# Interface replacements in a nanobody designed against a SnoaL-like protein

Target, a SnoaL-like domain-containing protein from Geodermatophilus: MASGLALQDIHPAVERTVDDGDVEGFVALYTADACLVGPDGATVVGAEAIREAMTPLFALRGRMTVTTRHVVEVGDLALMSSEWSYTAGDVRLSGITSEVVQRQPDGGWLYVIDHPYAAPASGATAPEAQAPATAGA

Starting nanobody (VHH): QVQLVETGGGLVQPGGSLRLSCTASGFISPGKLMTWYRQAPGKQRELVAVIGLLLGITNYTDSVRGRFTISRDNTKNMVYLQMNSLKPEDTAVYYCNVEGSGSWGQGTQVTVSS

In silico complex, binder last:
């Protein structure tokens, strides 16, 4: 049996690595040439670029909740979606993903494309928008 | 090689506001972090705020949290620092930087004085 993650364990591993502050464990969920997509559609490719892009989130030491919405497996590819939320003090982020994972030669699954902002989270309708959000206390 | 230009500094009274701009020329990978630092006379340069260009995630040093907001406009290669409720201890030259680039601009002076 290969030592890689089963398909159903990918979302729990995302949650765990973020909660534990384990950026290397998080990056290990991606293939070497994987693509991470930002909210404006810009992309980064590769483990080092993904590590750098994720550094601010891991520095905040927040908590993540990831709820699987669906998984569609065809051969060595799976299309997945989840609803996620992240909190760290006043920082609140959320989204609905579109994800492609691929079965590796060792039988485990890794991300090839990760788009965490494919749609707004189901409860994200209100809030503010602009203005000087820094009006502190 | 990235060139950075800071603007928007000036003289302001305590409690006032300023908005700093950082214009970058040259390519910056979307995965990079951009930061604002400041340096008061005789002191070391200290981090003020950081923003990840891809995901837009921000963080702040404790002394400015709640008063300063970092933001970005990737289409213009610009990063901003909105500074509200300014205090005399915020007086410094402010620099923006792309993490890992080694490039620094000339900075922009912020002076908070009654």
């Amino acid at each position: 049996m290969a030592s890689g993650l089963a398909l159903q364990d990918i979302h729990p591993a995302v949650e765990r690595t973020v909660d534990d502050g384990d950026v290397e464990g998080f990056v290990a969920l991606y293939t070497a040439d994987a693509c991470l997509v930002g909210p404006d559609g810009a992309t980064v490719v590769g483990a080092e670029a993904i590590r750098e892009a994720m550094t601010p989130l891991f520095a905040l030491r927040g908590r993540m909740t990831v709820t699987t919405r669906h998984v569609v497996e065809v051969g060595d590819l799976a299309l997945m979606s989840s609803e996620w939320s992240y909190t760290a003090g006043d920082v609140r982020l959320s989204g609905i993903t579109s994800e492609v994972v691929q079965r590796q030669p060792d039988g485990g699954w890794l991300y090839v494309i990760d788009h965490p902002y494919a749609a707004p989270a189901s409860g994200a309708t209100a809030p503010e928008a602009q203005a000087p959000a820094t009006a502190g206390a | 090689q990235v060139q950075l230009v800071e603007t928007g500094g000036g003289l302001v009274q305590p409690g006032g506001s300023l908005r700093l701009s950082c214009t970058a020329s040259g390519f910056i990978s979307p995965g990079k972090l951009m930061t604002w630092y400041r340096q008061a006379p005789g002191k070391q340069r200290e981090l003020v705020a950081v923003i990840g260009l891809l995901l837009g995630i921000t963080n702040y040093t404790d002394s400015v949290r709640g008063r300063f907001t970092i933001s970005r406009d990737n289409t213009k290669n610009m990063v901003y620092l909105q500074m509200n409720s300014l205090k005399p201890e915020d007086t410094a030259v402010y620099y923006c930087n792309v993490e890992g680039s080694g490039s620094w601009g000339q900075g922009t002076q912020v002076t908070v004085s009654s």

The largely nonpolar target site combined strands and a loop spanning Leu36 to Val44 with a helical surface from Ala49 to Leu60, which carried the acidic Glu52. Target Val91, Leu93, Pro116 and Tyr117 lay alongside. The nanobody engaged mainly through its CDR1 and CDR2 loops. Numbering is sequential along each chain, not by an antibody scheme.

All structures and binding outcomes were computed, not measured. Each mutant was made from, and compared with, the best design so far, called the reference.

## 1. Positions 31 and 54

The mutant carried tyrosine in place of Gly31 (CDR1) and asparagine in place of Leu54 (CDR2). Gly31 had grazed target Val44, Glu52 and Ala53, while Leu54 had rested against a patch including target Leu36, Gly38, Val44 and Ala53.

As a result of these replacements, predicted affinity fell sharply. No reliable pose emerged, possibly because tyrosine crowded the interface or asparagine suited the nonpolar patch poorly.

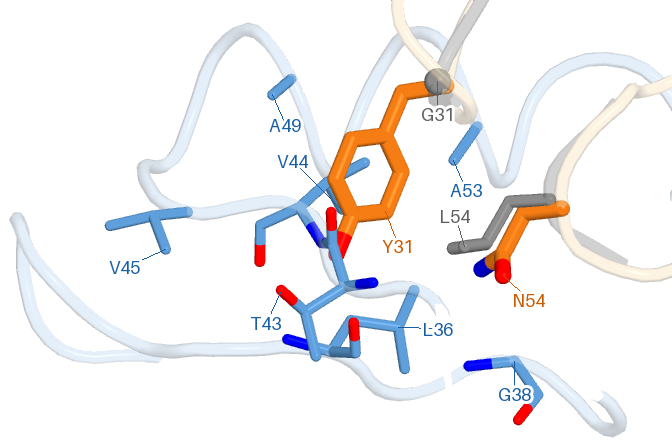
Tyr31 and Asn54 laid onto the earlier pose near target Leu36, Val44 and Ala53, with old side chains gray, new ones orange and target residues blue. Only one of the repeated predictions is pictured each time, with dashes for its possible hydrogen bonds; a bond that most other predictions lack is treated as absent in the text.

## 2. Positions 33 and 54

Tyrosine stood in place of Leu33 (CDR1), which had contacted target Pro56, and phenylalanine in place of Leu54 on the nonpolar patch.

This binder was a weaker predicted hit than the reference. In a shifted pose, Tyr33 still met target Pro56, Phe54 exchanged target Ala42 for Val37, and binder Ile57 traded target Pro56 for Leu60. The rings may have rearranged the packing without improving it.

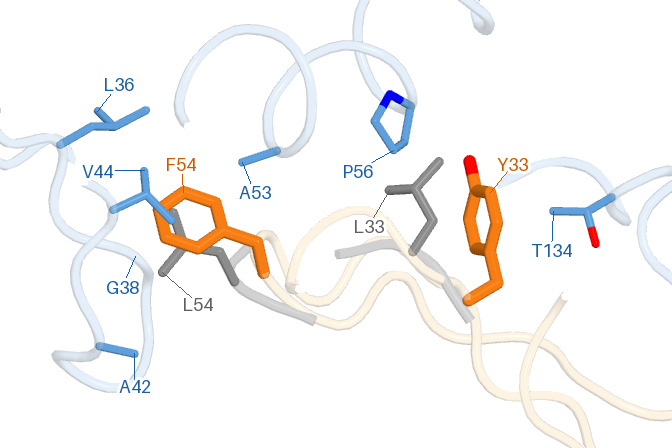
Tyr33 and Phe54 with target Leu36, Val44, Ala53 and Pro56.

## 3. Positions 33 and 59

Lysine was put in place of Leu33 and tryptophan in place of Asn59 (CDR2). The old residues had lain against target Pro56 and Leu60, respectively.

With this pair, binding was expected to drop far below the reference. The binder could not be placed reliably. A charge beside the target proline or excess bulk beside the leucine could have been responsible.

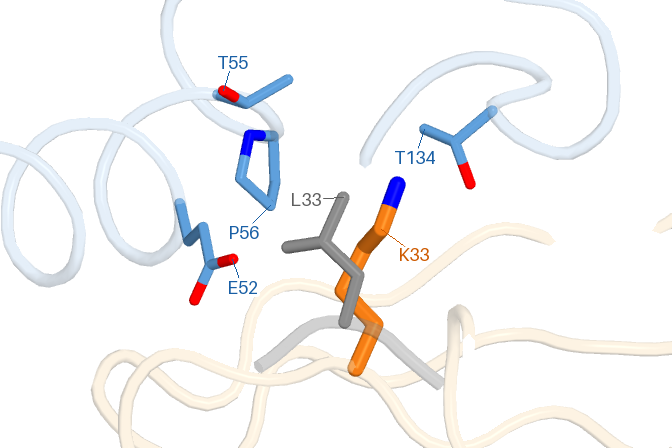
Lys33 with target Glu52, Thr55 and Pro56.

## 4. Positions 31 and 55

The mutant had glutamine in place of Gly31, beside the target helix, and phenylalanine in place of Leu55 (CDR2). Leu55 had only brushed target Val37 to Pro39, Ala53, Met54 and Tyr117.

Computed affinity decreased as a result. The pose moved, with Gln31 against target Val44, Ala49, Glu52 and Ala53, and Phe55 against target Met54 and Tyr117. This closer packing did not explain the loss.

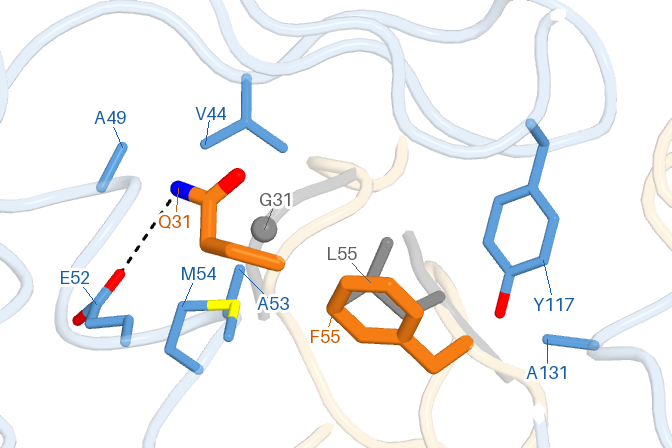
Gln31 and Phe55 with target Val44, Glu52, Met54 and Tyr117.

## 5. Positions 55 and 58

Serine stood in place of the loosely packed Leu55, and glutamine in place of Thr58 (CDR2), which had skimmed target Leu60.

The resulting binder was a much weaker predicted hit than the reference and had no dependable pose. Serine may have removed useful nonpolar surface near target Met54 and Tyr117.

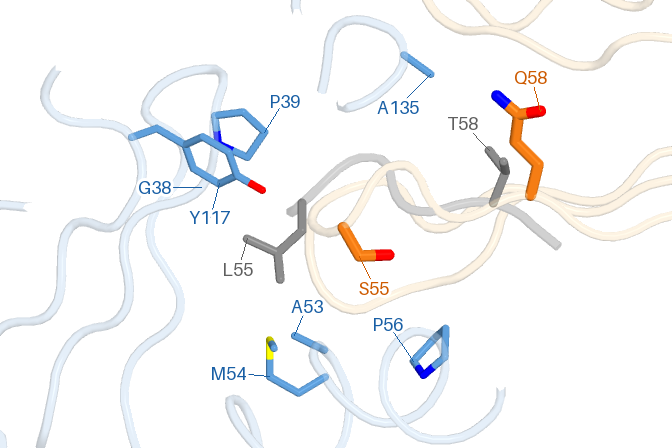
Ser55 and Gln58 with target Pro39, Met54, Pro56 and Tyr117.

## 6. Positions 30 and 55

Aspartate was put in place of Pro30 (CDR1), which had contacted target Ala42, and asparagine in place of Leu55, near target Met54.

For this mutant, binding was expected to decrease greatly, and its placement was uncertain. Both replacements brought polar groups to nonpolar surroundings, and losing proline may also have loosened CDR1.

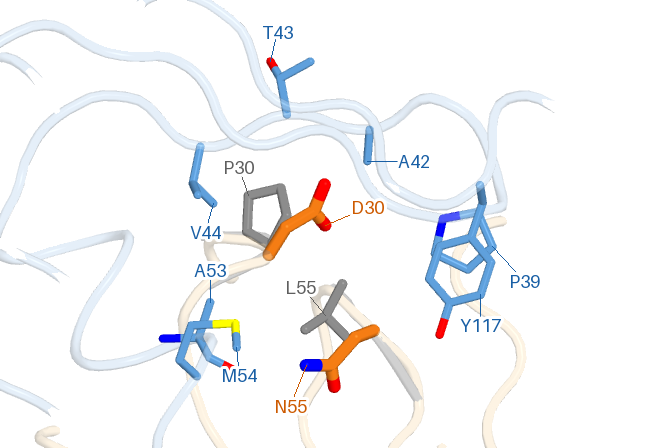
Asp30 and Asn55 laid onto the earlier pose near target Ala42, Val44, Met54 and Tyr117.

## 7. Positions 54 and 55

Phenylalanine stood in place of both Leu54, seated on the target strands and Ala53, and Leu55, which had made only light contacts.

Predicted affinity increased as a result, and this mutant became the reference. In a shifted pose, Phe54 covered target Leu36, Val37, Gly38, Val44, Ala53 and Pro116, while Phe55 met target Met54, Leu57 and Leu93. Binder Ile57 gained target Leu60, although binder Glu99 approached the like-charged target Glu52. Each phenylalanine had appeared in a losing mutant, so either the rings filled the site best together or their earlier partners had masked a benefit.

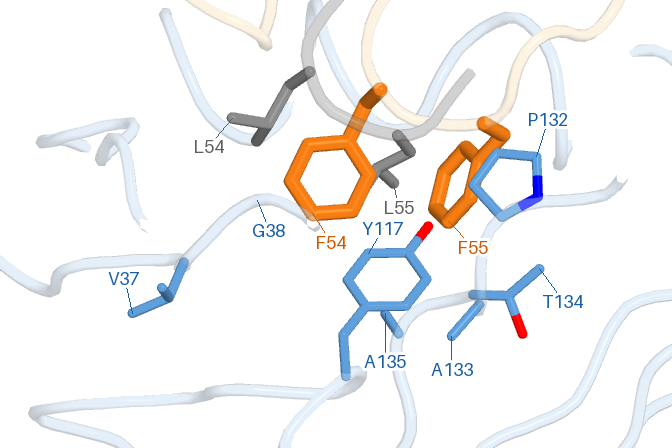
Phe54 and Phe55 with target Val37, Gly38, Tyr117 and Pro132 to Ala135.

## 8. Positions 57 and 99

The mutant carried phenylalanine in place of Ile57 (CDR2), which had touched target Pro56, Leu57 and Leu60, and glutamine in place of Glu99 (CDR3), near target Glu52.

This binder was modelled as a weaker hit than the reference. Phe57 added target Val91 and Leu93, and Gln99 made no lasting contact. Polar contacts formed elsewhere, but binder Pro30 lost target Ala42 and binder Phe54 lost target Pro116. The shift in pose may have cost more than it gained.

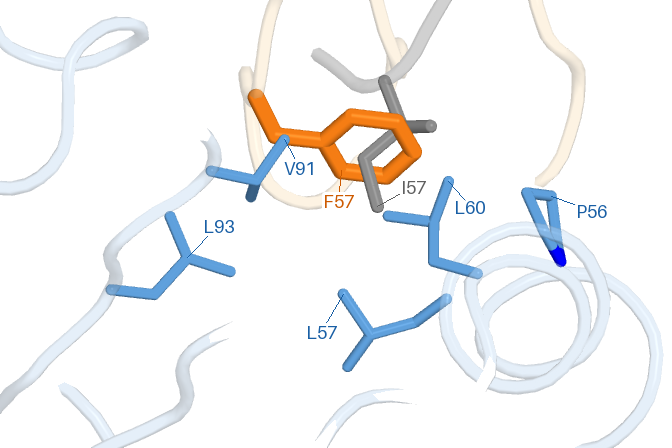
Phe57 with target Pro56, Leu57, Leu60, Val91 and Leu93.

## 9. Positions 31 and 52

Tryptophan was put in place of Gly31, near target Val44, Glu52 and Ala53, and tyrosine in place of Gly52 (CDR2), which had grazed target Pro56.

With both rings present, binding was expected to fall steeply. No credible pose was found, suggesting too little room at one or both positions.

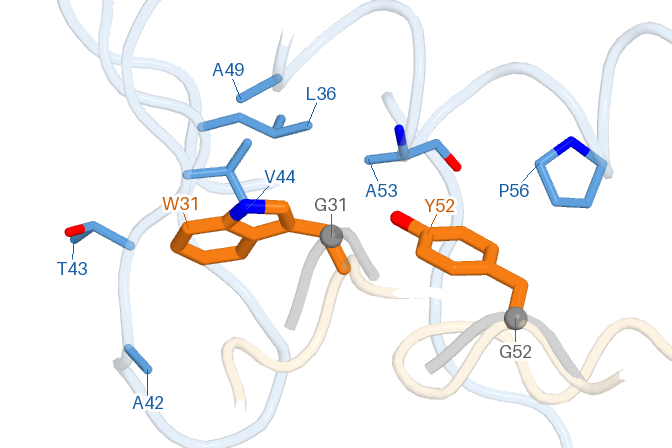
Trp31 and Tyr52 laid onto the earlier pose near target Val44, Ala53 and Pro56.

## 10. Positions 52 and 55

Asparagine stood in place of Gly52, beside target Pro56, and leucine in place of Phe55, which had engaged target Met54, Leu57 and Leu93.

As a result, computed affinity decreased greatly. Asn52 met target Pro56 and binder Asn74 hydrogen-bonded to target Asp40, but Leu55 missed target Leu93 and binder Phe54 lost target Pro116. Poorer nonpolar packing in the altered pose was a plausible cause.

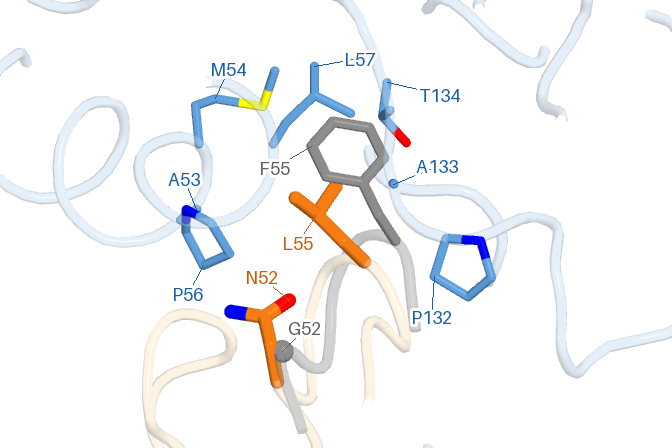
Asn52 and Leu55 with target Ala53, Met54, Pro56 and Leu57.

## 11. Positions 30 and 55

The mutant had histidine in place of Pro30, which had lain along target Ala42 to Val44, and serine in place of Phe55, against target Met54, Leu57 and Leu93.

It was a far weaker predicted hit than the reference, without a reliable pose. Serine probably could not substitute for the ring, though histidine may have contributed.

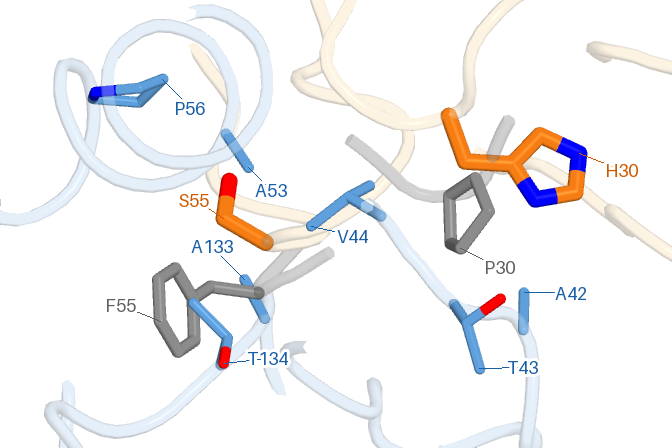
His30 and Ser55 with target Ala42, Thr43, Val44 and Ala53.

## 12. Positions 53 and 55

Glycine was put in place of Leu53 (CDR2), which had no stable target contact, and leucine in place of Phe55, on the same hydrophobic cluster.

Binding was expected to decrease sharply with this combination, and the pose was unresolved. Besides the smaller side chain at position 55, glycine may have made CDR2 too flexible.

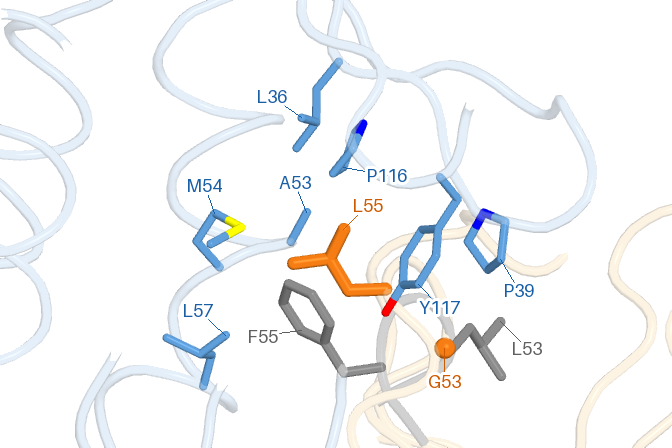
Gly53 and Leu55 with target Met54, Leu57, Pro116 and Tyr117.

## 13. Positions 31 and 102

Serine stood in place of Gly31, which had brushed target Val44, Glu52 and Ala53, and aspartate in place of Gly102 (CDR3), which had no persistent contact.

The replacements raised predicted affinity, and this mutant became the reference. The pose adjusted, with Ser31 fitting against target Val44, Ala49 and Ala53 and hydrogen-bonding to target Glu52. Asp102 made no regular contact, so the small hydroxyl side chain was the likelier contributor, although it was not tested alone.

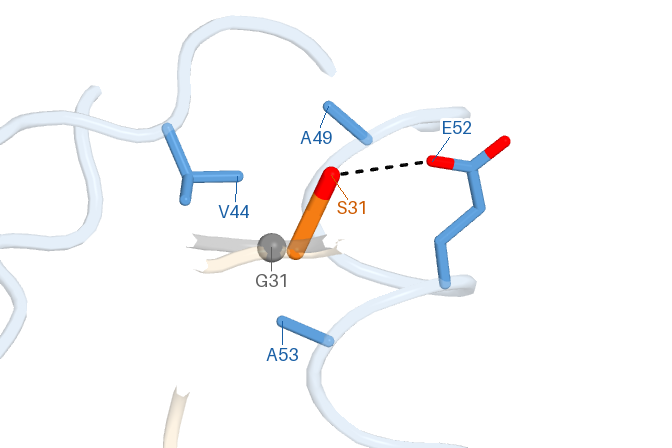
Ser31 with target Val44, Ala49, Glu52 and Ala53.

## 14. Positions 32 and 54

The mutant carried methionine in place of Lys32 (CDR1), which had formed a salt bridge with target Glu52, and glutamine in place of Phe54, which had covered the patch around target Leu36.

This binder was predicted to be a much weaker hit than the reference and could not be positioned with confidence. Losing the charge pair, the aromatic packing or both probably accounted for this.

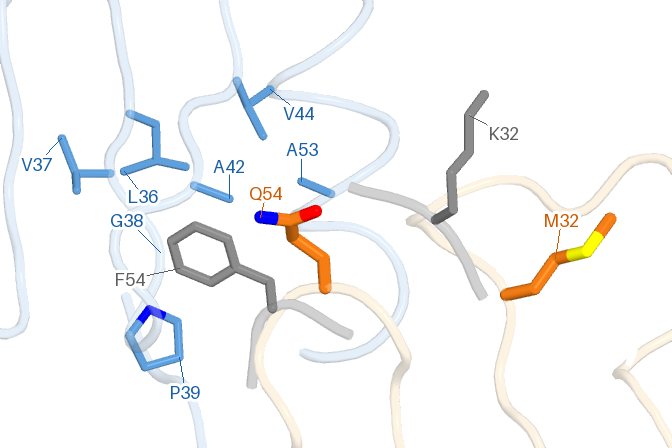
Met32 and Gln54 with target Leu36, Val37, Val44 and Ala53.

## 15. Positions 52 and 99

Serine was put in place of Gly52 and glutamine in place of Glu99. Neither old residue had consistently touched the target in the current reference.

With these replacements, binding was expected to increase, and both were kept. In a shifted pose, Ser52 met target Pro56, while Gln99 and binder Lys32 lay against target Glu52. Binder Thr75 gained target Asp40, and binder Phe55 lost target Tyr117. Serine may have filled a small gap, and a neutral amide may have approached the acid more easily, but their effects were not separated.

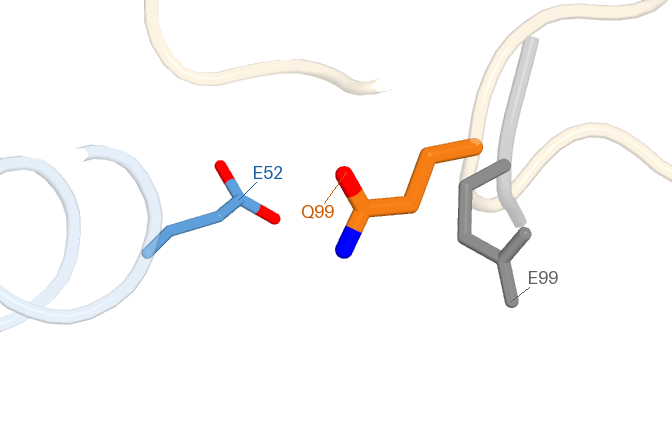
Gln99 with target Glu52.

## The final design and what the target favored

Mutant 15 was the best overall, with predicted binding far better than the start and a confidently modelled interface. It retained Ser31, Ser52, Phe54, Phe55, Gln99 and Asp102.

Final nanobody: QVQLVETGGGLVQPGGSLRLSCTASGFISPSKLMTWYRQAPGKQRELVAVISLFFGITNYTDSVRGRFTISRDNTKNMVYLQMNSLKPEDTAVYYCNVQGSDSWGQGTQVTVSS

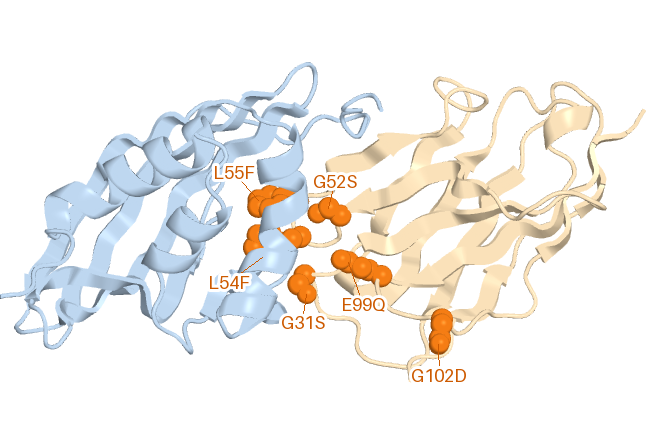
The final complex, with the target pale blue, the binder pale orange and side chains differing from the start as orange spheres.

The predictions favored a hydrophobic CDR2 core. Binder Phe54 covered the target strands, Ala53, Pro116 and Tyr117, while binder Phe55 met target Met54, Leu57 and Leu93. Binder Ile57 and Leu33 extended this surface around target Pro56, and binder Pro30 rested on target Ala42 and Val44.

Around target Glu52, they favored a small hydrogen-bond donor at binder position 31, a positive charge at 32 and a neutral amide at 99. A small serine at binder position 52 suited target Pro56.

Because replacements came in pairs, individual preferences remained inferences. The predictions argued against polar side chains at binder positions 54 and 55, residues larger than serine at 31 and 52, and enlarging Leu33 or Ile57 merely to add contact.